A methionine on one helix of EACC1, the effector-associated constant component from Streptomycetaceae, offers a nanobody a flexible, oily side chain to lean on. Beside that helix runs a strand whose backbone is available for hydrogen bonding.

Target sequence: MELEVQVHGGGDRGSDLRSLHAWLGADPAVRRSAAVSFVEGSAEPGSMGGLLEAVQLVTENGWSAASFVMTVVTWRQTRSRPPRVTVRRGDVEVTLLEGTDTEVRQVLEMLAQQPGSVEDGE

Starting nanobody: QVQLVESGGGLVQAGGSLKVSCAASGRTISDYNMAWFRQAPGKEREFVSGILFDTALVYADSVKGRFTISRDNTKNTVSLQMDSLKPEDTAVYYCAALSRSGPIRLPPDNFDYWGQGTQVTVSS

Folding the sequences together gives this model.
């Protein structure tokens, strides 16, 4: 499964994305079950690189949506200007508008759950 | 409890636009997580778009950037504006509702209330 996380409306987007990447990479459950990387936009001609647009996660078996969600929610609370978060999983995209922490967690967990996983009843 | 009736389906040429609407009665739509699903002949019903908790707009990747979901609490309706239509968008479109008190999952088995559907046909 591939997840892409964008941020909007916070402080500097590049700084927020670099911080989010570091938080995700530091969580043992996330790091063991996902590769975390940056997504860069198209560089302008003559540019030394593109601007950071998102953080990408490529998940494997044993992925825990709960660990991912906890990290994103906790990270967001540490921002002096908490950004709005958009999460894309290849078959769906969620743009979070506003809401309670509980509602945001439920939506993010729904999205981050691996498609075709039916392990809840085991 | 809530009754859902879709309208606005029809025949449209590829590249065209169409708006489908879902009128709810019996209950206020703000009490539900609302979604659109579609089912093409010989295929499983699939998620298209949703409004969750008034906090999130959700789109299937196949319709992102082309479809826009909206809610009008005054008219007790949810609408789906469909632009840049493709033949692959041909399907019966269903409005569905899920109580806001439960966990959210996108598979159709998790939605409690359904309309009868409206046919959208996109010709090439």
């Amino acid at each position: 499964m591939e997840l892409e996380v964008q941020v909007h409306g916070g402080g500097d987007r590049g700084s927020d994305l670099r911080s989010l990447h570091a938080w995700l990479g530091a969580d043992p459950a996330v790091r063991r079950s996902a590769a975390v990387s940056f997504v860069e936009g198209s560089a302008e001609p003559g540019s030394m690189g593109g601007l950071l647009e998102a953080v990408q996660l490529v998940t494997e078996n044993g992925w825990s949506a709960a660990s991912f969600v906890m990290t994103v929610v906790t990270w967001r609370q540490t921002r002096s200007r908490p950004p709005r978060v958009t999460v894309r999983r290849g078959d769906v995209e969620v743009t979070l508008l506003e809401g309670t922490d509980t509602e945001v967690r439920q939506v993010l967990e729904m999205l981050a759950q691996q498609p075709g996983s039916v392990e809840d009843g085991e | 409890q809530v009754q859902l009736v879709e309208s606005g389906g029809g025949l449209v040429q590829a590249g065209g636009s169409l708006k489908v609407s879902c009128a709810a009665s019996g209950r206020t739509i703000s009490d539900y997580n609302m979604a659109w699903f579609r089912q093409a002949p010989g295929k499983e019903r699939e998620f298209v778009s949703g409004i969750l908790f008034d906090t999130a707009l959700v789109y299937a990747d196949s319709v992102k950037g082309r479809f826009t979901i909206s809610r009008d609490n005054t008219k007790n309706t949810v609408s789906l504006q469909m632009d840049s239509l493709k033949p692959e968008d041909t399907a019966v479109y269903y409005c569905a509702a899920l109580s806001r008190s439960g966990p959210i999952r996108l598979p159709p088995d998790n939605f409690d209330y359904w309309g009868q559907g409206t046919q959208v046909t996109v010709s090439s």

Every structure here was modelled, and each verdict on whether a mutation helped binding came from computation, not measurement. Residues are numbered sequentially along each chain, without an antibody numbering scheme.

In the starting model, the nanobody's CDR2 ran alongside the target strand, making backbone hydrogen bonds to E93, T95 and, just beyond it, L97. Side chains from CDR2 and CDR3 covered the target helix at E103, Q106, V107 and that methionine, M110. Framework residues D61 and K64 formed salt bridges with the target's R88 and E93, respectively.

The first round changed F to L at position 53 in CDR2 and I to L at position 104 in CDR3. F53 had rested on the target's E103, Q106 and V107, and I104 on Q106 and M110. The variant ranked worse and could not be placed reliably on the target. Both mutations reshaped the surface facing the helix, so either could have spoiled the fit.

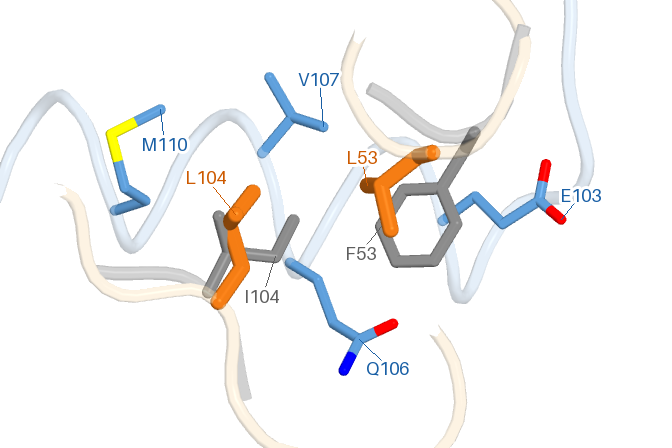
F to L at 53 and I to L at 104, laid onto the earlier pose near target E103, Q106, V107 and M110, with old side chains gray, new ones orange and target residues blue. Throughout, dashed lines are the polar contacts of just the one model drawn; only those that persist from model to model count as bonds in the text.

Again from the starting design, round two changed I to P at position 104, the nanobody's contact with target Q106 and M110. This was predicted to stabilize the complex and became the best design so far. P104 kept both partners and added V107, while the nanobody's L52 now reached M110. Proline's compact ring probably nestled well against the helix, and its restricted backbone may have steadied CDR3.

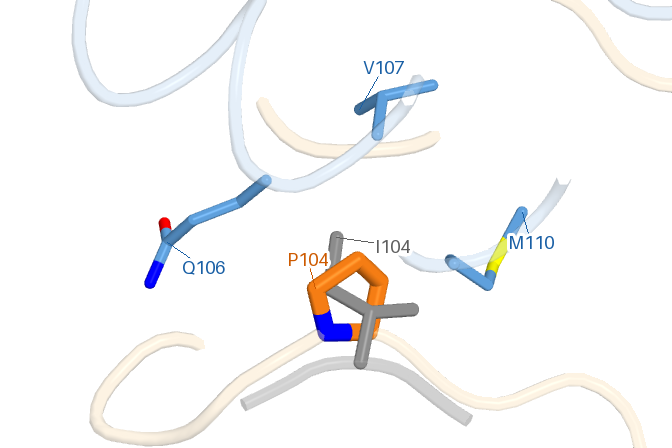
I to P at position 104, with target Q106, V107 and M110.

Next came Y to I at position 59 in CDR2, where the tyrosine had made a backbone hydrogen bond to target E93. The design ranked better, and the mutation was kept. I59 preserved the bond and also packed against E93. Isoleucine branches close to the backbone and favors an extended conformation, which plausibly suited this pairing of strands.

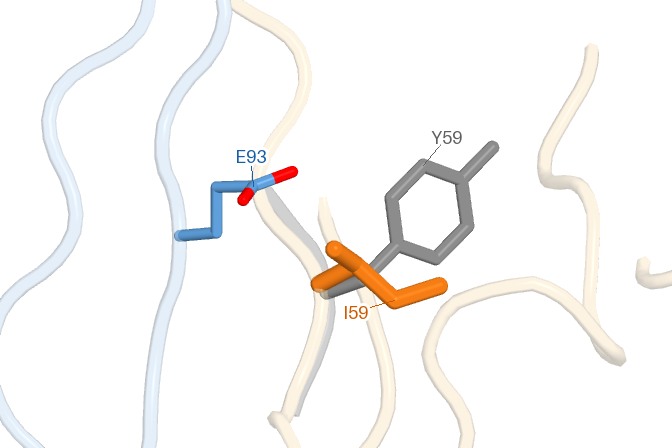
Y to I at position 59, with target E93.

Round four paired R to H at position 100 with L to H at position 106, both in CDR3. R100 had formed a salt bridge with target E103, and L106 had lain against target V92 and M110. The result ranked far worse, with no trustworthy binding geometry. Histidine is shorter than arginine and mostly uncharged, and it is more polar than leucine, so it may have failed in either role.

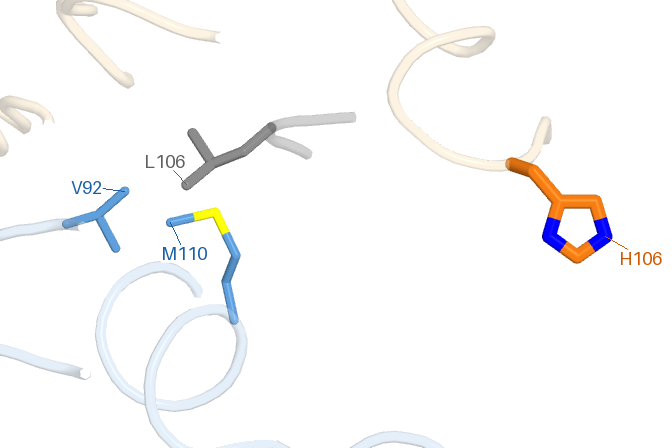
L to H at position 106, laid onto the earlier pose beside target V92 and M110.

The following round introduced V to S at position 58 and R to W at position 105. V58, in CDR2, had packed against target V94, whereas R105, in CDR3, only grazed M110. A much weaker binder was expected, and the modelling found no convincing arrangement for it. Serine may have cost hydrophobic contact along the strand, or the bulky tryptophan may have disturbed CDR3.

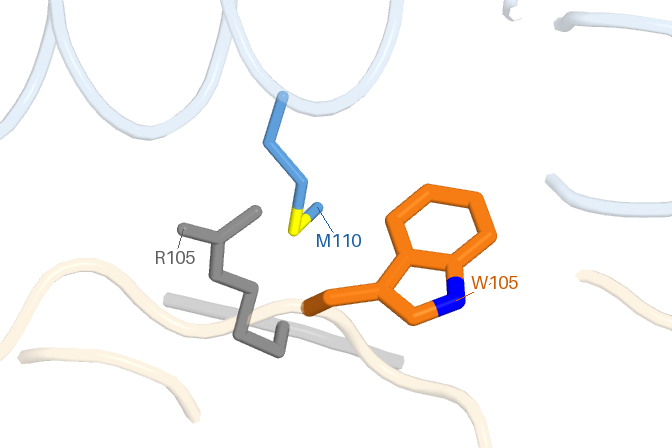
R to W at position 105, laid onto the earlier pose near target M110.

Round six changed I to N at position 59, whose isoleucine both hydrogen-bonded to target E93 and packed against it. The mutation was predicted to be harmful. N59 retained the backbone bond but lost the packing. Asparagine is more polar and less at home in a strand than either tyrosine or isoleucine, a likely reason why keeping the bond was not enough.

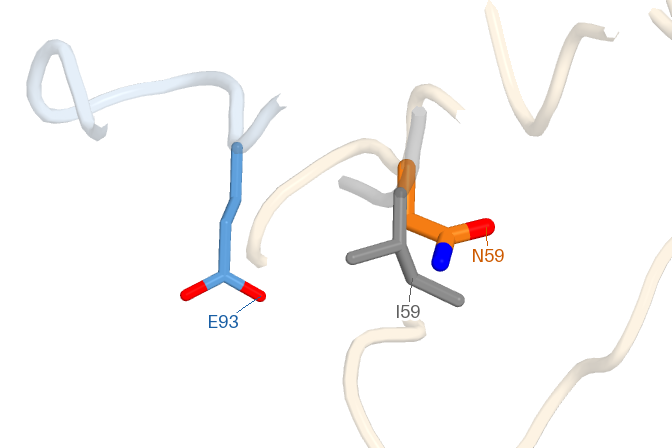
I to N at position 59, with target E93.

In round seven, the mutation was L to I at position 52, a CDR2 residue resting on target V107 and M110. It was predicted to be harmless but no improvement, so leucine stayed. I52 touched V107 without reaching M110, and the nanobody's P104 lost its contact with V107. Apparently either hydrophobic isomer could serve here, despite these shifts.

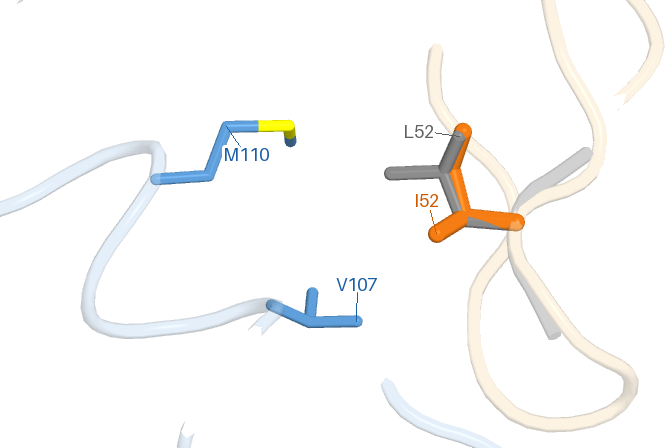
L to I at position 52, with target V107 and M110.

Two CDR2 mutations followed, D to N at position 54 and L to F at position 57. D54 had merely brushed target L97 and E98, while L57 bonded to the backbone of T95 and packed against L97. The pair ranked worse than the best design so far. The new residues made the same contacts as the old, leaving the decline unexplained.

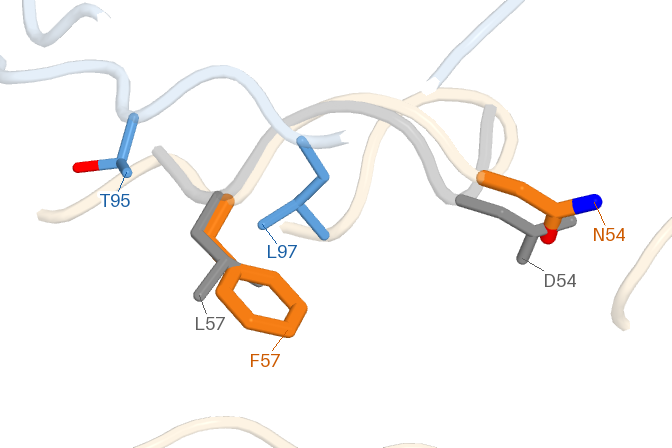
D to N at 54 and L to F at 57, with target T95 and L97.

Round nine combined F to S at position 53 with R to V at position 105. The phenylalanine had covered target E103, Q106 and V107, and the arginine had skimmed M110. Together the mutations were predicted to destabilize the complex severely, and no dependable model of it emerged. A small polar serine would replace little of the ring's surface, although the valine could also have been responsible.

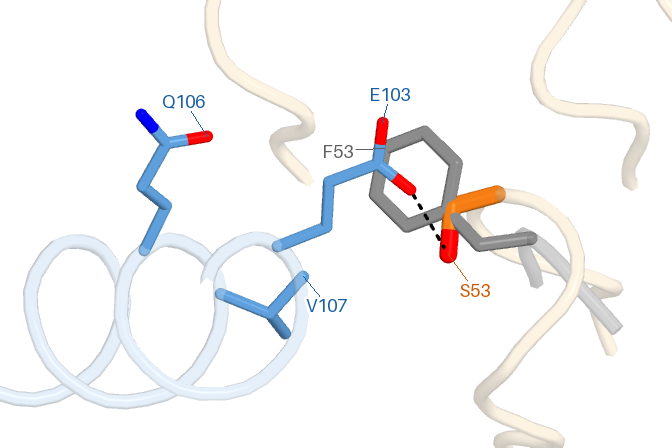
F to S at position 53, with target E103, Q106 and V107.

Then came L to Y at position 52 and D to R at position 54. L52 had sat against target V107 and M110, and D54 at the fringe of L97 and E98. This variant ranked far worse, and its placement was uncertain. Tyrosine may have been too large for a space that accepted leucine and isoleucine, or the charge reversal may have upset CDR2.

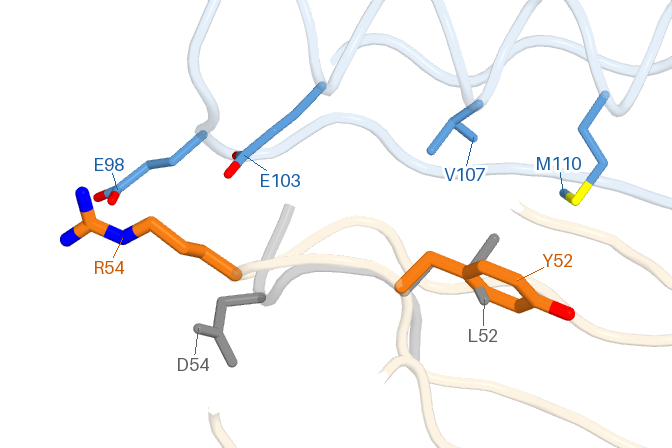
L to Y at 52 and D to R at 54, with target E98, E103, V107 and M110.

Round eleven brought back L to I at position 52, now with F to W at position 53. Between them, the old residues had covered target E103, Q106, V107 and M110. The combination was expected to be a stronger binder, and both mutations were carried forward. I52 contacted V107 and M110, W53 lay on E103 and Q106, and the nanobody's T55 traded contact with target G99 for V107. Since I52 alone had been neutral, the gain probably came from tryptophan's broader ring, by itself or in concert with the isoleucine.

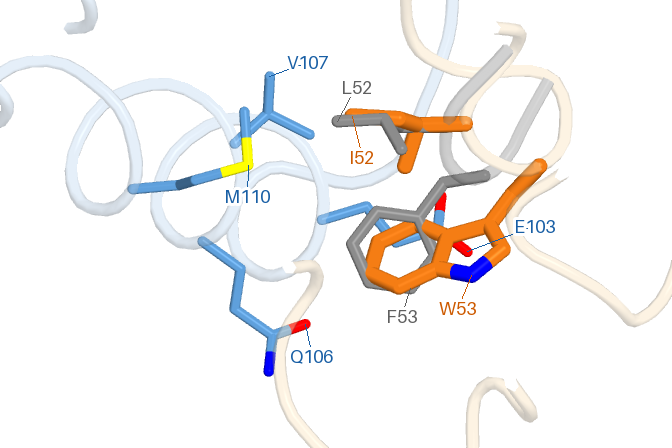
L to I at 52 and F to W at 53, with target E103, Q106, V107 and M110.

The next pair was L to V at position 57 and P to A at position 103. L57 had bonded to target T95 and packed against L97, while P103, in CDR3, lightly touched target Q106. The prediction was that this would be very harmful. V57 kept the backbone bond but no longer packed against L97, and A103 made no consistent contact. The nanobody's P104 lost Q106 and V107, although T55 gained a hydrogen bond to target E103. A shorter side chain on the strand and a looser CDR3 were both plausible causes.

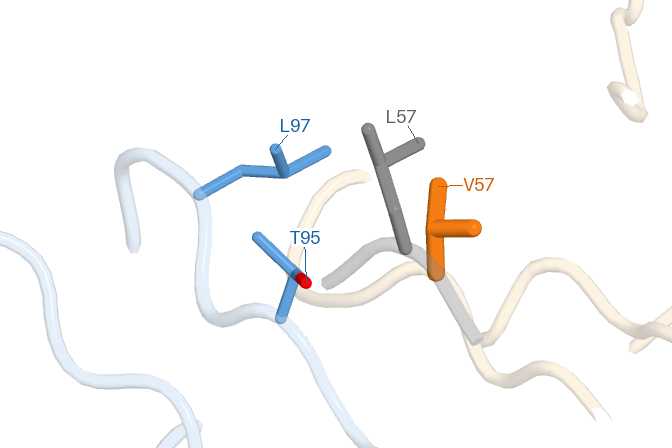
L to V at position 57, with target T95 and L97.

Round thirteen changed R to Y at position 100 and R to H at position 105, replacing the salt-bridge partner of target E103 and a glancing contact with M110. The design ranked far worse and had no credible bound model. Removing positive charge opposite an acidic target was a likely cause, though the two mutations could not be told apart.

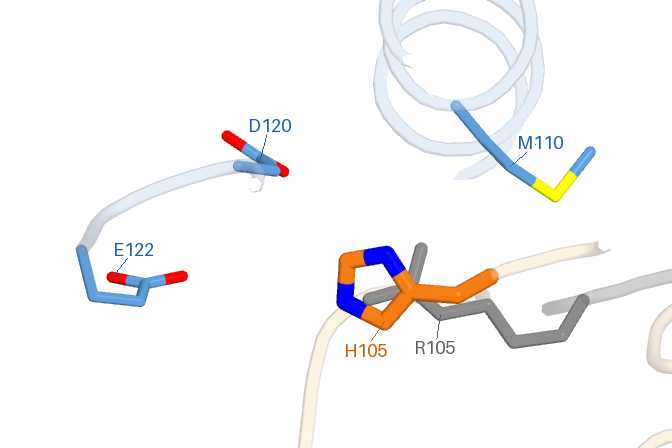
R to H at position 105, with target M110, D120 and E122.

In round fourteen, V to A at position 58 shortened the side chain that had packed against target V94. A weaker binder was expected, so valine remained. A58 only skimmed V92, E93 and V94. The nanobody's A56 gained contact with target L96, and its D61 formed a salt bridge with R88 but also approached the like-charged E93. The lost packing and that repulsion may have outweighed the gains.

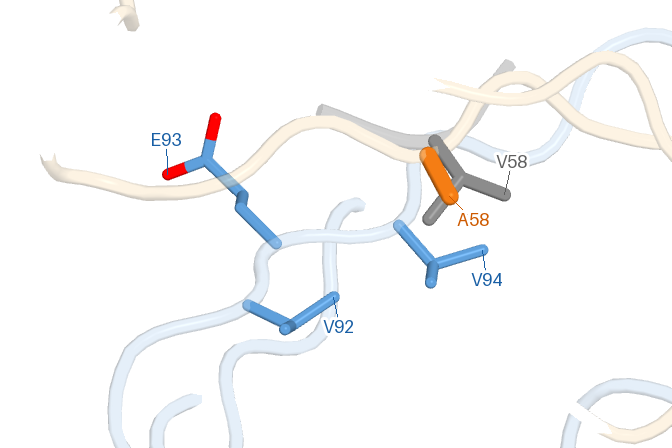
V to A at position 58, with target V92, E93 and V94.

Round fifteen made V to A at position 58 together with P to S at position 107. V58 had rested on target V94, while P107, in CDR3, had no lasting contact with the target. This pair ranked better and was adopted. A58 just brushed E93 and V94, A56 again reached L96, D61 again neared E93, and S107 stayed off the target. Because alanine alone had been harmful, serine evidently made the difference in this combination. The contacts did not show how, but freeing the CDR3 backbone was one possibility.

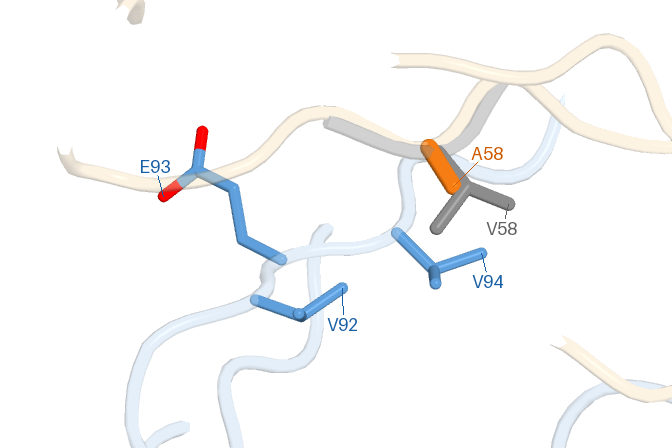
V to A at position 58, with target V92, E93 and V94.

That variant was the best overall, ranking far better than the start, with a confidently predicted interface. It carried I52, W53, A58, I59, P104 and S107.

Final nanobody: QVQLVESGGGLVQAGGSLKVSCAASGRTISDYNMAWFRQAPGKEREFVSGIIWDTALAIADSVKGRFTISRDNTKNTVSLQMDSLKPEDTAVYYCAALSRSGPPRLSPDNFDYWGQGTQVTVSS

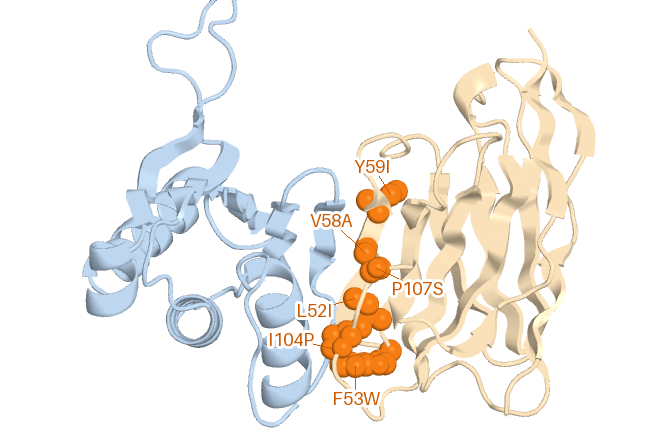
The whole final complex, with the target pale blue, the nanobody pale orange and side chains that differ from the start as orange spheres.

Taken together, the predictions favored a binder that paired with the target strand while covering the neighboring helix. Along the strand, that meant backbone hydrogen bonds from binder positions 55, 57 and 59, with leucine at 57 against target L97 and isoleucine, rather than tyrosine or asparagine, at 59. Over the helix, it meant a medium aliphatic side chain at 52 for target V107, a large aromatic at 53 for E103 and Q106, and proline at 104 and leucine at 106 for M110. The binder's R100, D61 and K64 supplied opposite charges for target E103, R88 and E93.

The predictions argued against shrinking position 53, enlarging 52, making 106 polar, or replacing R100, R105 or P103, though all of those warnings came from paired mutations. They also argued against trimming V58 on its own, since alanine there was favored only alongside the binder's S107.